# Fitting an antibody to a Brevibacillus CxxH/CxxC protein

How can an antibody grip a surface where carboxylates, which are costly to pull out of water, lie among hydrophobic side chains? The CxxH/CxxC protein from Brevibacillus poses this problem across a site built from helices, strands and loops.

Target sequence: MAKTIVIQGKETPLHEEHPIRVSCMEHIETELDDYVNYHDVAPDTFSIDEVELGEIPATCMECNQPGKIVLLHVKGM

Starting antibody Fv: VH: QVQLVQSGAEVKKPGASVKVSCKAFGYNFLYYIIHWVRQAPGQGLEWVGWILTLLGMTNYAQKFQGRVTMTRDTSISTAYMELSRLRSDDTAVYYCARIRRRSSAFAIWGQGTMVTVSS VL: DIQMTQSPSSVSASVGDRVTIACRASESIRNKLNWYQQRPGKAPQLLIYAASNLQSGVPSRFSGSGSGTDFTLTINSLQPEDFATYYCQQNKSYPFTFGGGTKLEIK

Antibody residues are marked HC (heavy chain) or LC (light chain), and all others belong to the target. Numbering runs sequentially along each chain. Every structure here is modelled, and every effect on binding is computed from those models rather than measured.

## 1. HC Ser104→Leu

Does HC Ser104→Leu undermine what the starting design already does well? No, it builds on it, with a large predicted gain.

In CDR-H3, serine only grazes target Glu29, whereas leucine rests against it, plausibly covering the glutamate's nonpolar stem. Although HC Ile33 loses contact with Ile28 and HC Leu52 loosens from Ile69, this variant becomes the current lead.

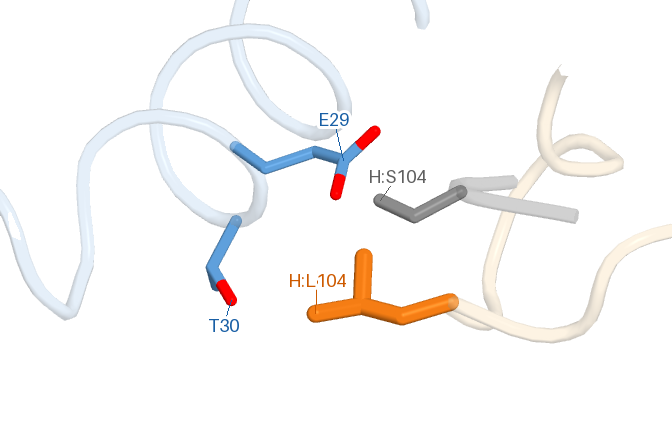
HC Ser104→Leu is shown beside Glu29 and Thr30, with the old side chain gray, the new one orange and target residues blue. Each close-up shows one of several predicted models, with close polar atoms joined by dashes; the discussion ignores those that don't recur across predictions.

## 2. HC Leu104→Arg

True or false: HC Leu104→Arg would boost affinity. False; predicted affinity goes down.

Arginine lies against Glu29 as leucine does, but forms no salt bridge. Elsewhere, HC Arg101 loses its hydrogen bond to Asn37, while contacts appear at Leu32 and Ser47. An unpaired charge probably suits this spot less well than leucine, which stays.

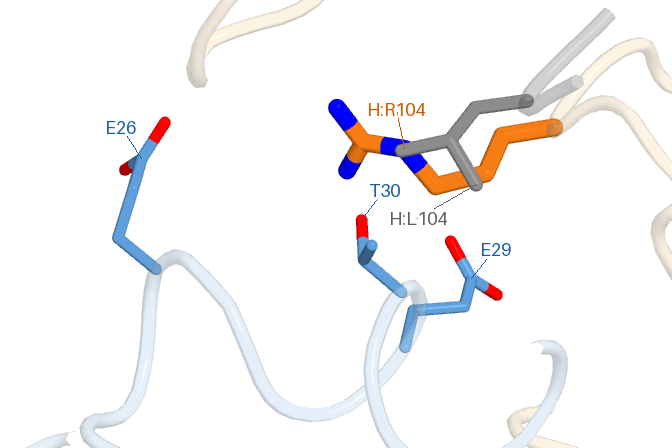
HC Leu104→Arg is shown with target Glu26, Glu29 and Thr30.

## 3. HC Ile33→Asn and HC Leu52→Trp

Would HC Ile33→Asn with HC Leu52→Trp disrupt binding? Yes, predicted binding is severely disrupted.

In the current lead, the CDR-H1 isoleucine meets Glu29, and the CDR-H2 leucine skims Ile28, Leu32, Thr45 and Ile69. The variant cannot be placed reliably on the target. Lost hydrophobic contact or crowding by tryptophan could be responsible, but their effects cannot be separated.

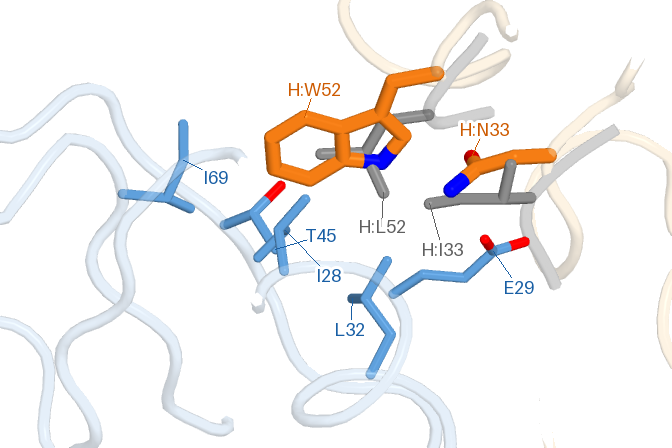
HC Ile33→Asn and HC Leu52→Trp appear with target Ile28, Glu29, Leu32, Thr45 and Ile69.

## 4. HC Met57→Phe and HC Leu104→Pro

Does pairing HC Met57→Phe with HC Leu104→Pro undermine the current lead? Yes, computed binding falls sharply.

The CDR-H2 methionine normally contacts Met25 and Ile69, and the leucine covers Glu29. No dependable arrangement emerges for their replacements. Proline may distort CDR-H3 by restricting its backbone, though this pair alone cannot assign blame.

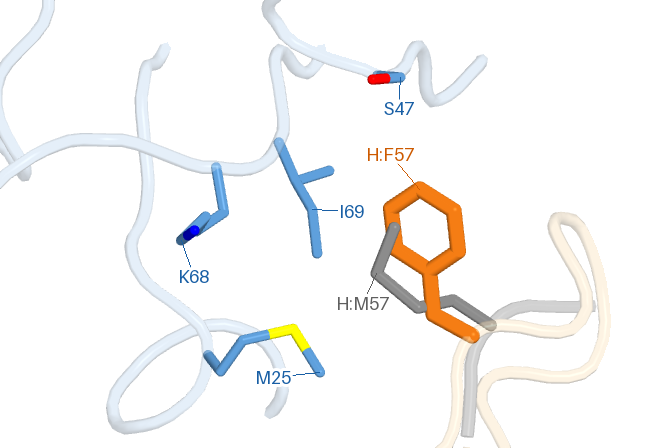
HC Met57→Phe appears with target Met25, Ser47, Lys68 and Ile69.

## 5. HC Met57→Phe

True or false: HC Met57→Phe alone would raise affinity. False; predicted affinity stays about level.

Phenylalanine keeps the contacts with Met25 and Ile69 and adds Ser47, so this patch seems to accept either hydrophobic side chain. That points toward proline as the trouble in variant 4. The current lead is unchanged.

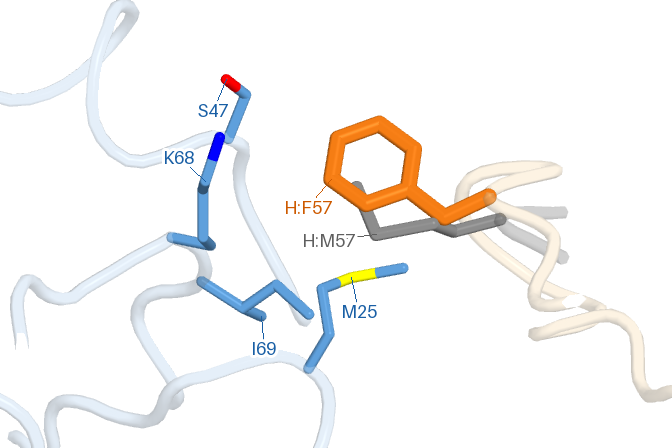
HC Met57→Phe is drawn among target Met25, Ser47, Lys68 and Ile69.

## 6. HC Arg101→Tyr

Would HC Arg101→Tyr disrupt binding? Yes, the predicted loss is large.

This CDR-H3 arginine leans on Val36 and hydrogen-bonds to Asn37. A rigid ring may struggle to reproduce that arrangement in this antibody, but the modelled complex is too uncertain to show what tyrosine does. Arginine stays.

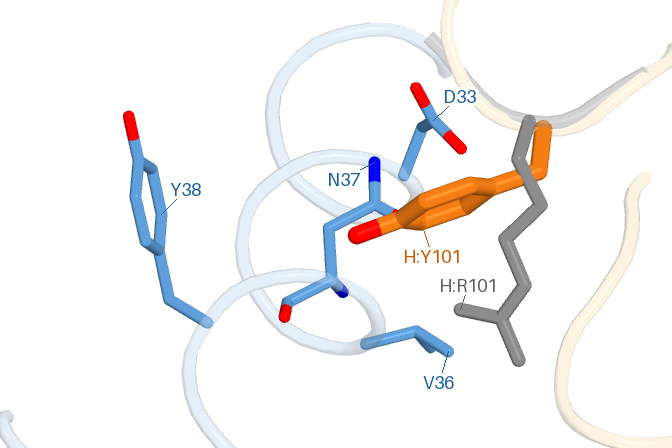
HC Arg101→Tyr is laid onto the earlier design's pose, beside target Asp33, Val36, Asn37 and Tyr38.

## 7. HC Ile99→Thr

Does HC Ile99→Thr undermine the current lead's hold? Yes, it is expected to weaken it greatly.

The CDR-H3 isoleucine sits against Glu29 and Asp33, while the threonine variant has no trustworthy placement. Being smaller and more polar, threonine probably supplies too little nonpolar surface against this helix.

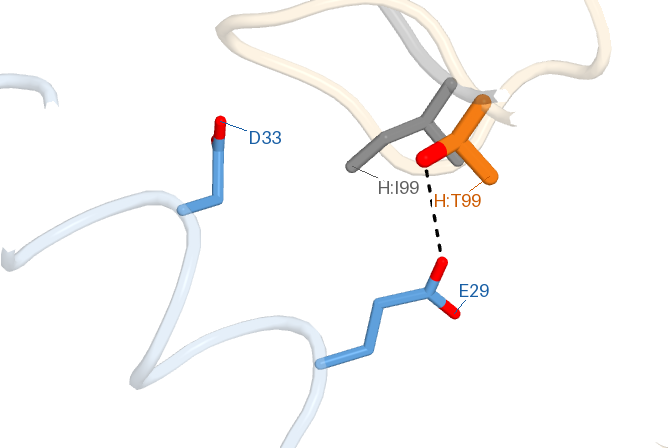
HC Ile99→Thr is shown with target Glu29 and Asp33.

## 8. LC Tyr94→Asn

True or false: LC Tyr94→Asn would strengthen binding. False; computed affinity drops.

This CDR-L3 position keeps its backbone hydrogen bond to Glu26. However, asparagine loses both tyrosine's packing against Glu26 and its hydrogen bond to Glu29, suggesting that the ring's breadth and reach matter.

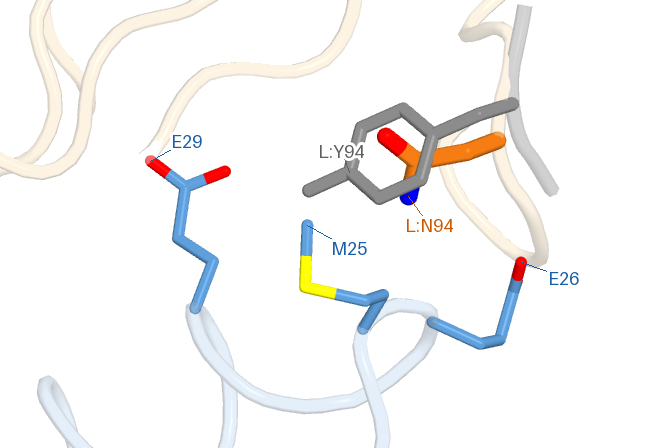
LC Tyr94→Asn appears with target Met25, Glu26 and Glu29.

## 9. HC Leu54→Asn

Would HC Leu54→Asn disrupt binding? No, it is predicted to enhance it.

In CDR-H2, leucine presses against charged Asp44, whereas asparagine hydrogen-bonds to the backbone of Pro43. Nearby, HC Leu52 settles onto Ile69 and the HC Leu55 backbone bonds to Thr45. A small polar group seems better matched to this stretch, and the variant becomes the current lead.

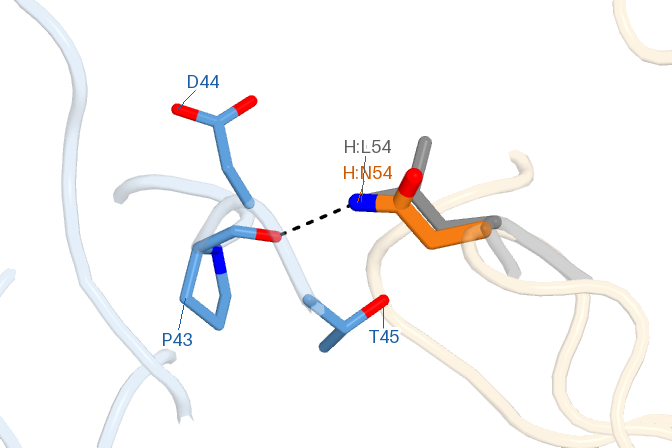
HC Leu54→Asn is drawn beside target Pro43, Asp44 and Thr45.

## 10. HC Tyr32→Phe and HC Asn54→Thr

Does HC Tyr32→Phe with HC Asn54→Thr undermine the current lead? No, the pair is predicted to keep pace.

The CDR-H1 tyrosine only brushes Leu32, and phenylalanine makes no lasting contact. Threonine hydrogen-bonds to Thr45 in place of Pro43, perhaps filling a similar polar role, although the neighbouring contacts gained in variant 9 disappear. Neither substitution is kept.

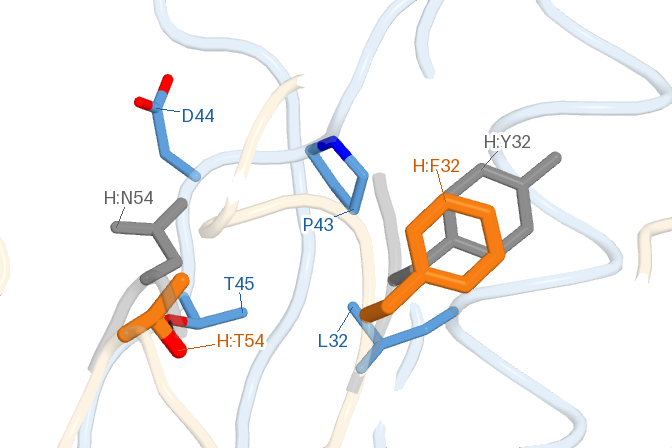
HC Tyr32→Phe and HC Asn54→Thr appear with target Leu32, Pro43, Asp44 and Thr45.

## 11. HC Tyr32→Arg

True or false: HC Tyr32→Arg would boost affinity. False; predicted affinity falls steeply.

A glancing contact with Leu32 gives way to one with Ala42. Neighbouring HC Tyr31 loses contact with Val36 and Val41, along with its hydrogen bond to the Asp40 backbone. The ring at HC 32 may support the shape of CDR-H1, since its direct contacts explain little.

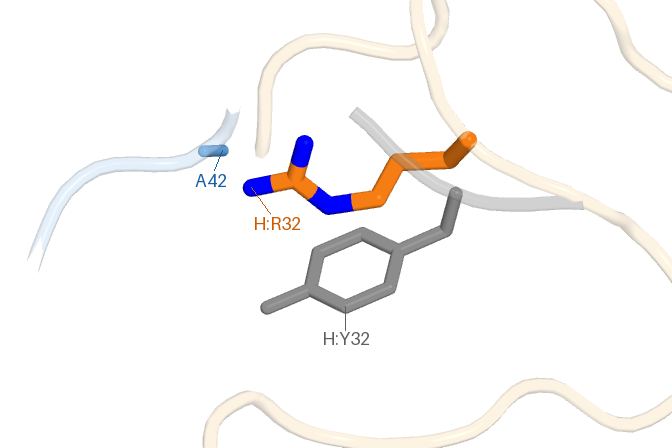
HC Tyr32→Arg is shown near target Ala42, with the old binder laid onto the new pose.

## 12. HC Arg101→Tyr

Would HC Arg101→Tyr disrupt binding now that HC Asn54 is present? No, predicted binding looks undisturbed.

Tyrosine preserves the packing and hydrogen bond at Asn37, and rests on Val36 instead of bonding to its backbone. Hydrogen bonds form from HC Asn54 to Thr45 and HC Arg102 to Asn37, possibly offsetting contacts lost by HC Tyr31. The contrast with variant 6 suggests that tolerance depends on the surrounding interface. The current lead keeps arginine.

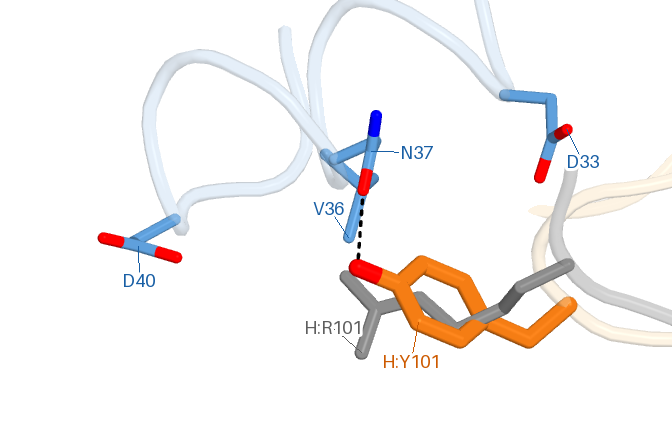
HC Arg101→Tyr appears with target Asp33, Val36, Asn37 and Asp40.

## 13. HC Met57→Phe and LC Phe96→Tyr

Does HC Met57→Phe with LC Phe96→Tyr undermine the current lead? No, it builds on it, improving predicted binding.

HC Phe57 again adds Ser47 to Met25 and Ile69, while either ring at LC 96, in CDR-L3, merely skims Glu29. HC Asn54 gains a hydrogen bond to Thr45. HC Tyr31 sheds the same contacts as in variant 11, so their loss alone cannot explain that result.

HC Met57→Phe is neutral in an earlier background and LC Phe96→Tyr is untested alone, so credit belongs to the pair. Both enter the current lead.

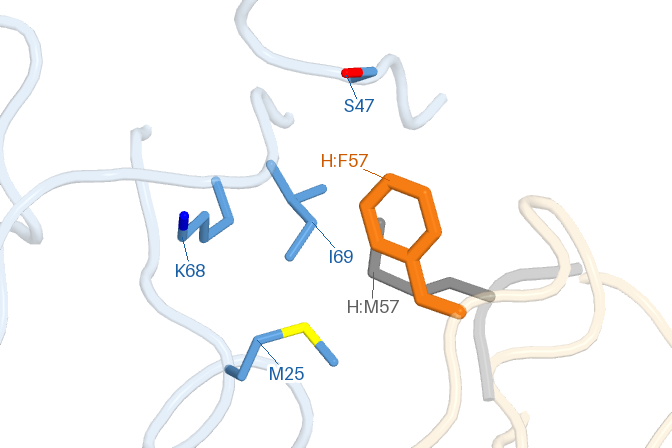
HC Met57→Phe is shown with target Met25, Ser47, Lys68 and Ile69.

## 14. HC Leu55→Asn and HC Arg101→Tyr

True or false: HC Leu55→Asn with HC Arg101→Tyr would raise affinity. False; expected affinity is far lower.

The CDR-H2 leucine spans Thr45, Phe46 and Ile69, whereas asparagine only hydrogen-bonds to Thr45. Tyrosine lies along Leu32, Asp33 and Val36 but lacks arginine's bond to Asn37. Uncovering the hydrophobic patch is plausibly costly, though either substitution could contribute.

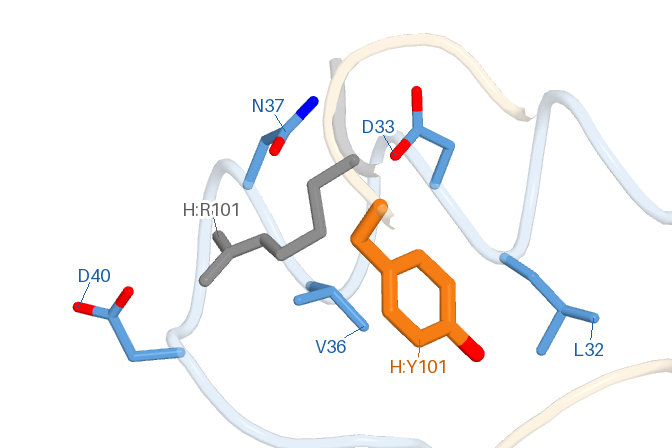
HC Arg101→Tyr is drawn with target Leu32, Asp33, Val36, Asn37 and Asp40.

## 15. HC Tyr31→Phe and HC Ser103→Tyr

Would HC Tyr31→Phe with HC Ser103→Tyr disrupt binding? Yes, modelled binding weakens.

Either ring at HC 31 contacts Ala42. In CDR-H3, serine scarcely reaches Asp33, while tyrosine bonds to it through its own backbone as HC Arg102 loses that interaction. HC Arg101 and HC Arg102 gain salt bridges to Asp40, but HC His35 and HC Ile99 lose their packing against Glu29. The trade appears unfavorable, though neither substitution is isolated.

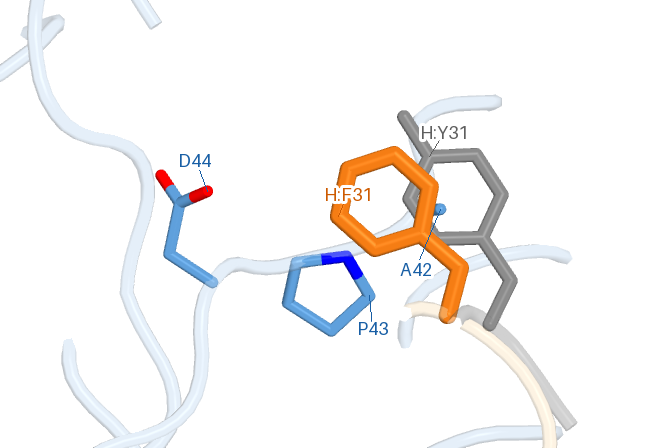
HC Tyr31→Phe appears beside target Ala42, Pro43 and Asp44.

## 16. HC Ile33→Phe and HC Ile99→Asp

Does HC Ile33→Phe with HC Ile99→Asp undermine the current lead? Yes, predicted binding suffers badly.

Both isoleucines rest against Glu29, and no credible complex emerges with their replacements. Aspartate may repel the glutamate and phenylalanine may crowd it. Neither is kept.

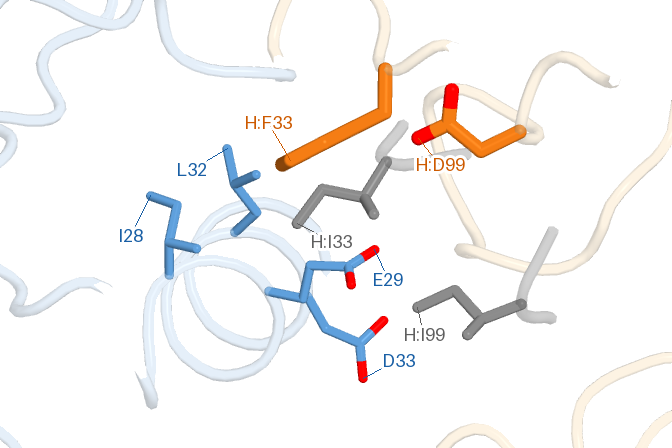
HC Ile33→Phe and HC Ile99→Asp are shown with target Ile28, Glu29, Leu32 and Asp33.

## What the target wants

Variant 13 is the best overall, with a confidently modelled interface and far better predicted binding than the start. It carries HC Leu54→Asn, HC Met57→Phe, HC Ser104→Leu and LC Phe96→Tyr.

Final sequence: VH: QVQLVQSGAEVKKPGASVKVSCKAFGYNFLYYIIHWVRQAPGQGLEWVGWILTNLGFTNYAQKFQGRVTMTRDTSISTAYMELSRLRSDDTAVYYCARIRRRSLAFAIWGQGTMVTVSS VL: DIQMTQSPSSVSASVGDRVTIACRASESIRNKLNWYQQRPGKAPQLLIYAASNLQSGVPSRFSGSGSGTDFTLTINSLQPEDFATYYCQQNKSYPYTFGGGTKLEIK

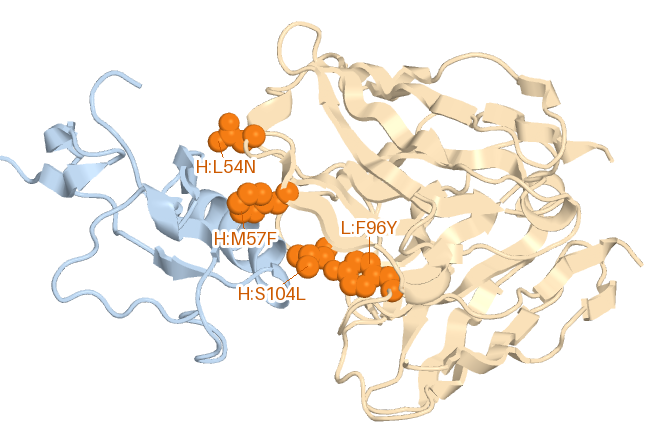
The whole final complex shows the target in pale blue, the binder in pale orange and side chains differing from the start as orange spheres.

The predictions favor surrounding target Glu29 with aliphatic side chains at HC 33, 99 and 104, while HC His35 supplies a hydrogen bond and LC Tyr94 covers Glu26. They favor hydrophobic residues at HC 50, 52, 55 and 57 over Met25, Ile28, Phe46 and Ile69, with a small hydrogen-bonding residue at HC 54 near Thr45. An aromatic ring is preferred at HC 32, and arginine is the more dependable choice at HC 101, beside Val36 and Asn37.

They argue against adding arginine at HC 32 or 104 merely because the target is acidic, shortening LC Tyr94, or making HC Ile99 polar. Judging from paired substitutions, proline at HC 104 and polar replacements at HC 33 or 55 are also best avoided.